Biochemist: The target is a flavodoxin-like domain-containing protein from Eubacteriales, with this sequence: MINKIGIVYASKTGHCKKIAKAIGKTLNIEPKNIKDNSSLEDMDLLFIVSGIYGGESLPEVLKFAENLDKNNVKKVALITSSTSKKKGQGNLLKILEEKNIQVVDELLSQGSFLIMKFGHPNRQDIKEVDDFAIRIRKELGV

The starting nanobody, numbered sequentially along its chain, is: QVQLVESGGGLVQAEGSLRLSCLVSGDASLDYIAGWYRQAPGKQREFVARINPDSRTYYADSVRGRFTISKDNSKKTLYLQMGSLQPEDTAVYYCRLLAGSQYWGQGTQVTVSS

The two are predicted to dock like this:
Amino acid sequence: MINKIGIVYASKTGHCKKIAKAIGKTLNIEPKNIKDNSSLEDMDLLFIVSGIYGGESLPEVLKFAENLDKNNVKKVALITSSTSKKKGQGNLLKILEEKNIQVVDELLSQGSFLIMKFGHPNRQDIKEVDDFAIRIRKELGV
Amino acid sequence: QVQLVESGGGLVQAEGSLRLSCLVSGDASLDYIAGWYRQAPGKQREFVARINPDSRTYYADSVRGRFTISKDNSKKTLYLQMGSLQPEDTAVYYCRLLAGSQYWGQGTQVTVSS
């Protein structure tokens, strides 16, 4: 059986787009902007790459999650960009849990969004998200 | 609120064993994703082991076969049994719970002498 893996992102400043493109290159998967209304059919795993702004998930990310169906997306992994190293996206996790979509893990990636994108995803940040993506993909094979 | 308290760290000789415990207190349970991470001096925190709500376990390659993660839901305690310890395993070990947010313990030091 071939595992279908997708990557979606939401990005106000380009930070999460850069992260999504990095793991997309590593996994050989074209990431899609959450706004593009792409069909998500028979996804075994979906990476959702998004940031926290003012301590909250983006409304478009929450709306996207509300529209997910466990028959179309079986598992989700979150990559959450946060400038304050705060807690993750609690409300997003709750929505996915209520839909019985398995969240397999969430990585908190340090960002500089609120300080004018200061500290762009640097080389260490990119390595961290790549290692996470590779690990989560490997877990599908187990 | 949710608190995680690690215990069981210490100094041990190479090839020795330790069992770490992580007590979850407050308004949470182990019906969430729970795991162990570690951070050696001057290095990034790295994944060690994870146990999901369905009790499936996952391990970093560097510890597979030597470490075993388990949980006891009735005691709200997460465990990491560490065997065949090597100096490279020296680090502060943290437990983590992904329960609506990410909760982290304060860490417990493990030192493996040669």
């Amino acid at each position: 059986m071939i595992n279908k893996i997708g990557i979606v992102y939401a990005s106000k400043t380009g930070h999460c787009k850069k992260i999504a493109k990095a793991i997309g290159k590593t996994l050989n998967i074209e990431p899609k902007n959450i706004k593009d209304n792409s069909s998500l059919e028979d996804m075994d795993l979906l990476f959702i790459v998004s940031g926290i702004y003012g301590g909250e998930s983006l409304p478009e990310v929450l709306k996207f999650a509300e529209n997910l169906d466990k028959n179309n997306v079986k598992k989700v992994a979150l990559i959450t960009s946060s400038t304050s190293k705060k807690k993750g996206q609690g409300n997003l996790l709750k929505i996915l849990e209520e839909k019985n979509i398995q969240v397999v893990d969430e990585l908190l990636s340090q960002g500089s969004f609120l300080i004018m994108k200061f500290g762009h995803p640097n080389r260490q940040d990119i390595k961290e998200v790549d290692d996470f993506a590779i690990r989560i993909r490997k877990e599908l094979g187990v | 609120q949710v608190q995680l308290v690690e215990s069981g760290g210490g100094l041990v000789q190479a090839e020795g064993s330790l069992r770490l415990s992580c007590l979850v207190s407050g308004d949470a349970s182990l019906d969430y994703i729970a795991g162990w991470y570690r951070q050696a001096p001057g290095k990034q925190r790295e994944f060690v082991a994870r146990i999901n709500p369905d009790s499936r376990t996952y391990y970093a390659d560097s510890v597979r076969g030597r470490f075993t993660i388990s949980k006891d839901n009735s005691k709200k305690t997460l465990y990491l049994q560490m065997g065949s310890l090597q100096p490279e395993d020296t680090a502060v070990y943290y437990c983590r719970l992904l329960a609506g947010s990410q909760y982290w313990g304060q860490g417990t030091q493990v030192t493996v002498s040669s």

Structural biologist: All structures and outcomes here are computed predictions, not measurements.

Biochemist: The first trial combines Y58→R in CDR2 with G100→T in CDR3. Y58 rests against target E139, and G100 makes a backbone hydrogen bond with target G90. Is the binder predicted to bind better?

Structural biologist: No, it is predicted to be far worse, with no reliable pose. Losing the ring or crowding the backbone contact could each be responsible.

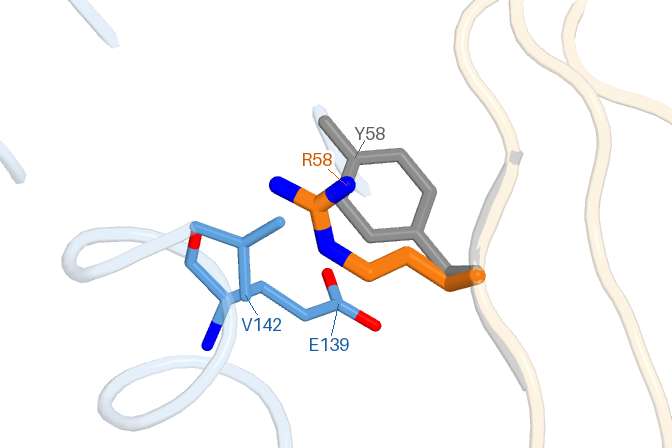
Y58→R overlaid on the earlier pose near target E139 and V142, with the old side chain gray, the new orange and target residues blue. Dashes in these pictures mark polar contacts in a single prediction; a bond that most other predictions lack is treated as absent in the text.

Biochemist: N52, in CDR2, grazes target Q102 and V104. What is N52→L expected to do to engagement?

Structural biologist: It probably strengthens it, so this becomes the parent sequence. Leucine grazes the same residues, while binder R56 loses a hydrogen bond to the backbone of target V142. The contacts don't explain the gain.

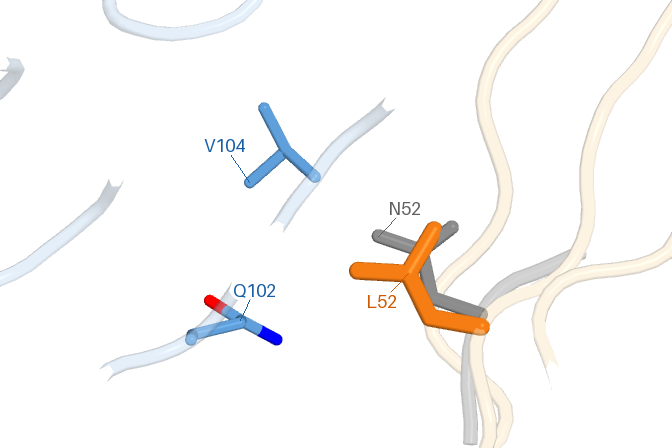
N52→L beside target Q102 and V104.

Biochemist: G100 now lightly touches target Q89, G90 and L93. Is G100→Y worth synthesizing, if I go by predicted affinity?

Structural biologist: No, it is predicted to bind far worse. No convincing pose emerges, and the parent sequence stands. The loop, as it is here, may not accommodate a large ring.

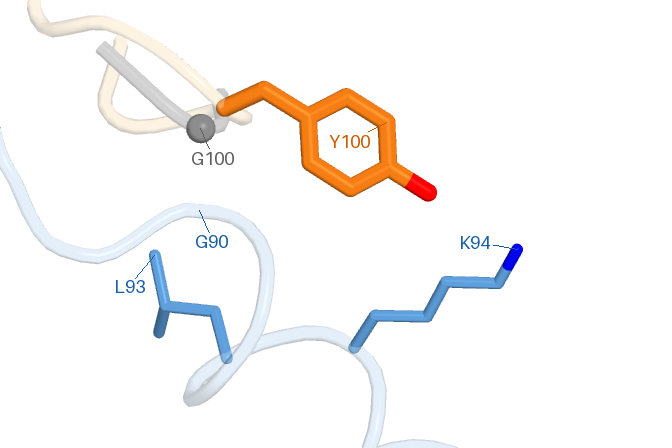
G100→Y near target G90, L93 and K94.

Biochemist: In CDR3, S101 brushes target K87 and G88, while binder Q102 hydrogen-bonds to the backbone of target E106 and lies against L108. How does S101→K with Q102→N compare with the parent sequence?

Structural biologist: It probably underperforms badly, lacking a dependable pose. Lysine might repel target K87, or the shorter asparagine might fall short of E106.

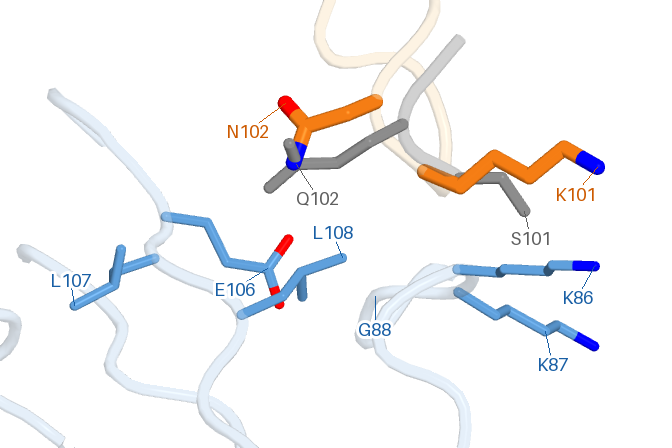
S101→K and Q102→N near target K86, K87, E106 and L108.

Biochemist: D54, in CDR2, just reaches target Q102. Does D54→I improve predicted binding?

Structural biologist: No, the prediction is far worse, and the placement is uncertain. So faint a contact hardly explains that. Aspartate often stabilizes turns, so isoleucine may disturb the loop itself.

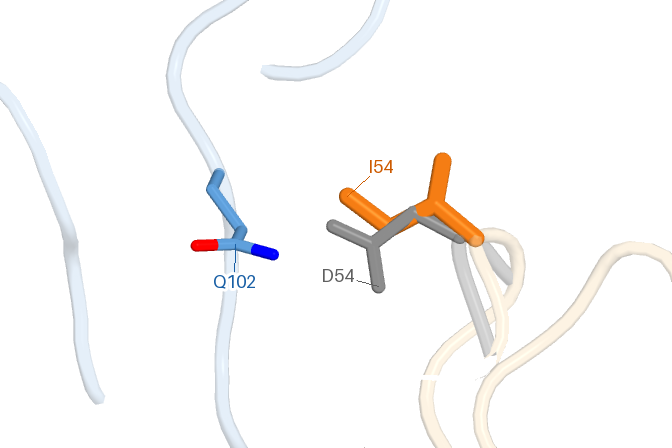
D54→I overlaid on the earlier pose beside target Q102.

Biochemist: In CDR2, L52 skims target Q102 and V104, R56 sits near the like-charged target K75, and Y58 lies against target E139 and V142. What follows from L52→F, R56→V and Y58→H together?

Structural biologist: Much weaker engagement is predicted, with no trustworthy pose. Any relief of repulsion may be outweighed by extra bulk at 52 or a smaller ring at 58, but the effects can't be separated.

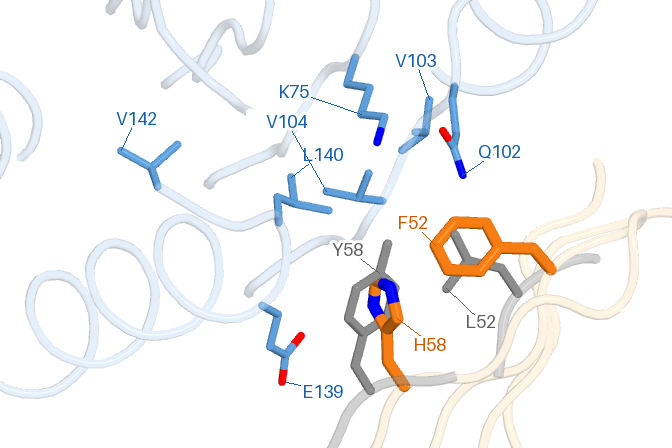
L52→F and Y58→H near target Q102, V104, E139 and V142.

Biochemist: Is binder Q102→N worth making alone? That glutamine contacts the target's E106 backbone and L108.

Structural biologist: No, it is expected to bind far worse, with no settled pose. Asparagine keeps the amide but is one methylene shorter, so reach probably matters. This change could account for the earlier result with S101→K.

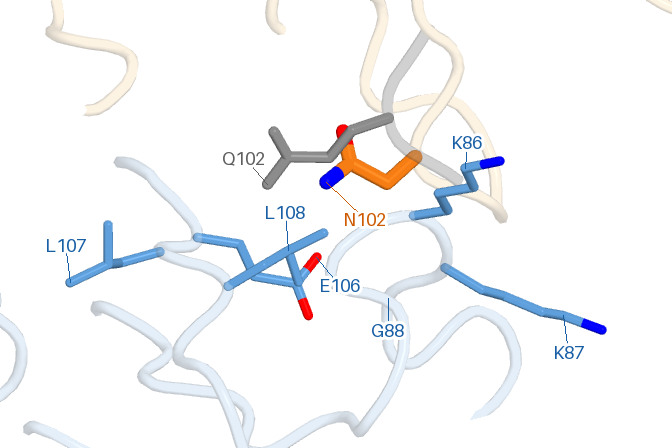
Binder Q102→N near target E106, L107 and L108.

Biochemist: Y58 leans on target E139 and V142, and G100 skims target Q89, G90 and L93. How do Y58→K and G100→S fare together?

Structural biologist: They probably fall far below the parent sequence, with no credible pose. A positive charge near E139 may be a poor substitute for a flat ring, though serine could also be responsible.

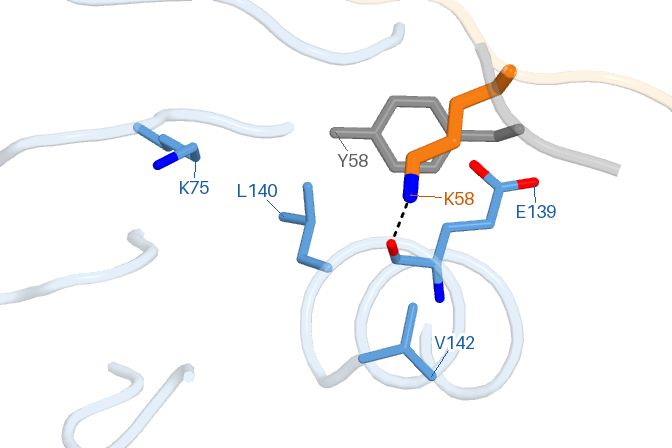
Y58→K near target K75, E139 and V142.

Biochemist: S101 has only faint contact with target K87 and G88. Is modelled binding better with S101→L?

Structural biologist: No, it is predicted to be worse. Leucine settles against K87, but binder L98 loses its packing on target L93 and D105, and framework Q44 its packing on target Q124. The added bulk seems to shift the binder.

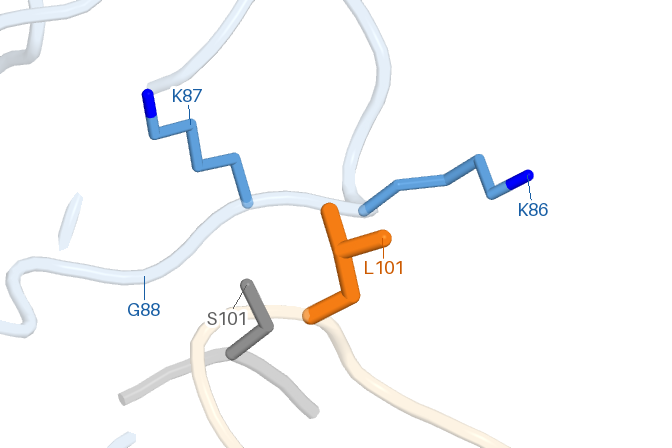
S101→L beside target K86, K87 and G88.

Biochemist: I33, in CDR1, rests on target V104. R50, in CDR2, hydrogen-bonds to that residue's backbone, packs against target D105 and forms salt bridges with D105 and E139, near the like-charged target R135. What do I33→V and R50→K do?

Structural biologist: Engagement is predicted to be stronger, and both enter the parent sequence. Lysine keeps the hydrogen bond and salt bridges, still near R135, but loses the packing. Valine only grazes target V103 and V104, and binder L98 loses its packing on target L93. Smaller side chains may seat more easily, but the contacts show no clear reason.

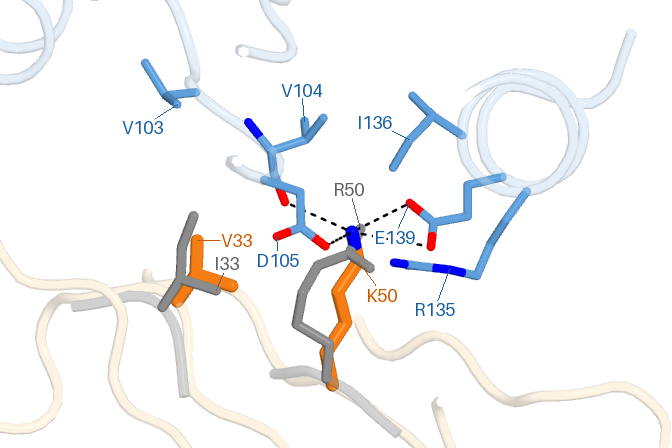
I33→V and R50→K near target V104, D105, R135 and E139.

Biochemist: Y32, in CDR1, has no steady target contact. G100 brushes target G88 through G90 and L93, and S101 brushes target K86 through G88. Is a variant with Y32→K, G100→Y and S101→G worth synthesizing?

Structural biologist: Yes, it is expected to bind better and becomes the parent sequence. K32 forms a salt bridge with target E97. Y100 lies along the target helix at L93, K94 and E97, and hydrogen-bonds to E97. G101 skims target G90 and L93. Binder L98 regains L93, though binder D54 loses a hydrogen bond to target Q102.

G100→Y alone fares badly in an earlier parent sequence, so context matters. Perhaps glycine at 101 lets the loop position the ring, but no single change can take the credit.

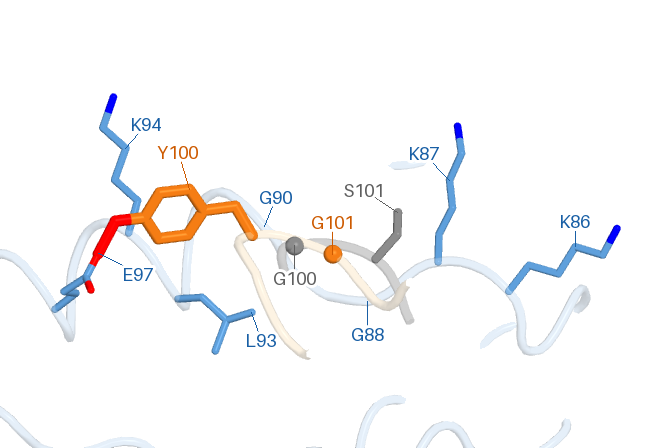
G100→Y and S101→G near target G90, L93, K94 and E97.

Biochemist: R96, in CDR3, forms a salt bridge with target D105 and hydrogen-bonds to the backbone of target E106. How does R96→P compare?

Structural biologist: It probably does far worse than the parent sequence, and no firm pose appears. Proline can supply neither interaction and may also distort the base of the loop.

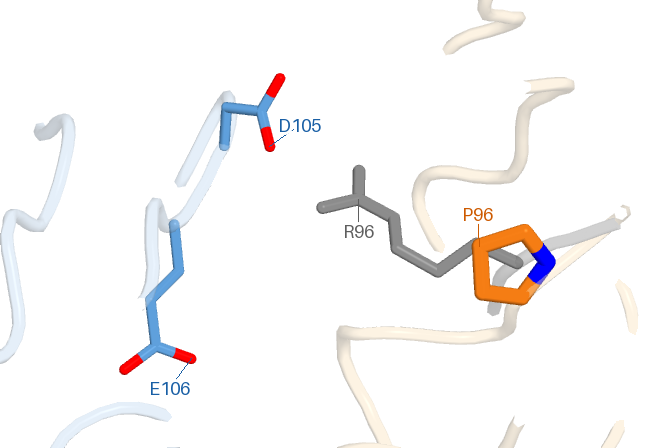
R96→P overlaid on the earlier pose near target D105 and E106.

Biochemist: K32 pairs with target E97, and V33 lightly touches target V103 and V104. Are K32→Q and V33→D expected to give better binding?

Structural biologist: No, far worse by prediction, without a reliable placement. Glutamine gives up the charge pair, and aspartate would put a negative charge beside nonpolar valines and near target D105. Either could hurt.

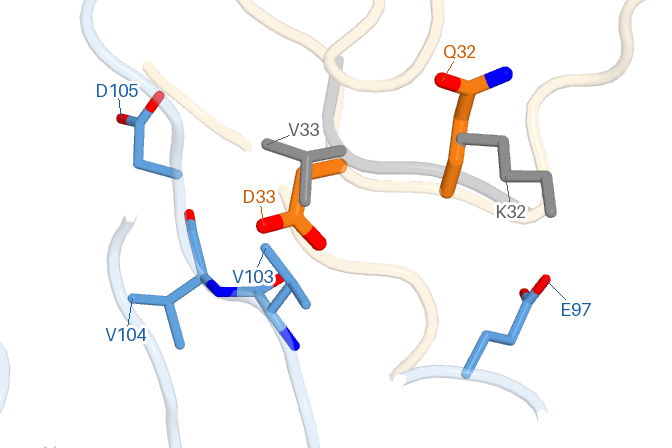
K32→Q and V33→D overlaid on the earlier pose near target E97, V103, V104 and D105.

Biochemist: R96 holds target D105 and the E106 backbone, while Y100 covers target L93, K94 and E97. What is the consequence of R96→N with Y100→W?

Structural biologist: The modelled engagement is much weaker, in a different pose. N96 hydrogen-bonds to target Q102, and W100 lands on target K138 and E139. Losing the arginine may release the original register, though the larger ring could contribute.

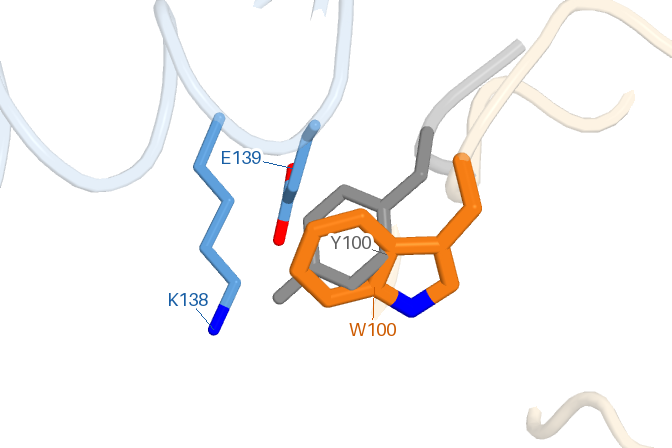
Y100→W near target K138 and E139, with the old binder overlaid on the new pose.

Biochemist: K32 pairs with target E97, K50 with target D105 and E139, and R96 with D105. Is combining K32→N, K50→M and R96→H worthwhile?

Structural biologist: No, it is predicted to bind far worse, and the binder sits differently. N32 grazes target E139, M50 grazes target L93 and V103, and H96 hydrogen-bonds to target Q102. Without those positive charges, the target's acidic residues presumably no longer hold it in place.

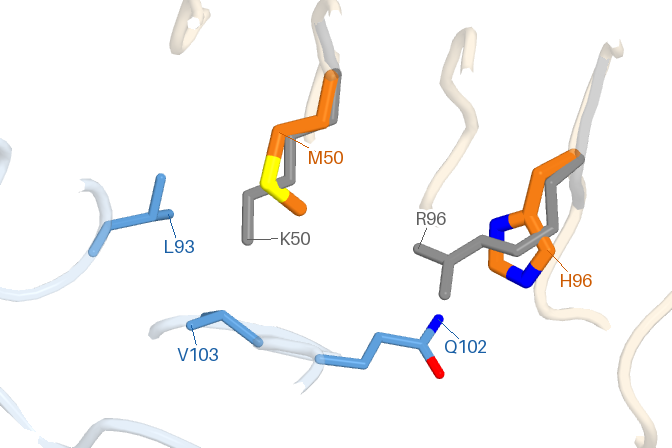
K50→M and R96→H near target L93, Q102 and V103, with the old binder overlaid on the new pose.

Biochemist: Y100 packs along target L93, K94 and E97, hydrogen-bonding to E97. How does Y100→F measure up?

Structural biologist: It probably matches the parent sequence, which keeps its tyrosine. Phenylalanine preserves the packing without the hydrogen bond, suggesting that the ring matters more than the hydroxyl.

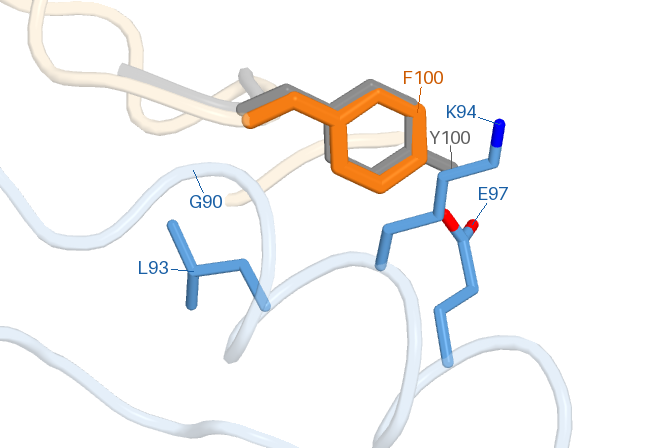
Y100→F near target G90, L93, K94 and E97.

Biochemist: Which design comes out best overall?

Structural biologist: The one carrying Y32→K, I33→V, R50→K, N52→L, G100→Y and S101→G. It is predicted to bind far better than the start, with a confidently modelled interface.

Its sequence is: QVQLVESGGGLVQAEGSLRLSCLVSGDASLDKVAGWYRQAPGKQREFVAKILPDSRTYYADSVRGRFTISKDNSKKTLYLQMGSLQPEDTAVYYCRLLAYGQYWGQGTQVTVSS

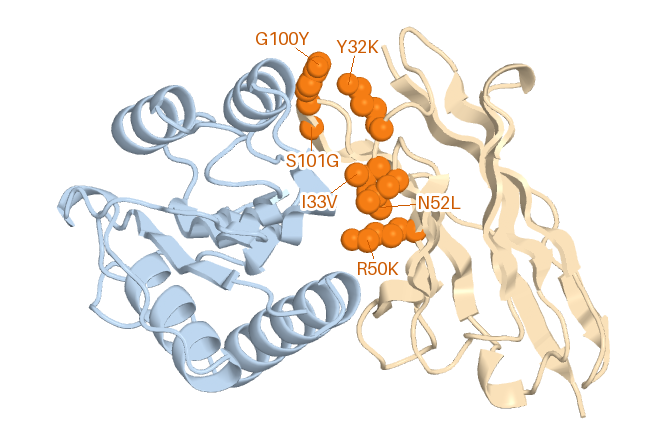
The final complex, with the target pale blue, the binder pale orange and side chains that differ from the start as orange spheres.

Biochemist: What does this target want from a binder?

Structural biologist: The predictions favor positive side chains facing its acidic residues: binder K32 at E97, K50 at D105 and E139, and R96 at D105. They also favor long polar side chains reaching the backbone of its strand, with K50 bonding to V104, and R96 and binder Q102 to E106.

Around those, they favor nonpolar packing: binder L98 on target L93, D105 and E106, Y58 on target E139, and tyrosine or phenylalanine at 100 against the target helix, so far successful only alongside K32 and G101. In the framework, binder Q44, F47 and D61 meet target Q124, R135 and K138, respectively, though these positions are untested.

The predictions argue against removing the positive charges, shortening binder Q102, or placing a bulky hydrophobic residue at 54 or 101. Replacing Y58 or making position 33 acidic also looks risky, although those changes appear only in combinations.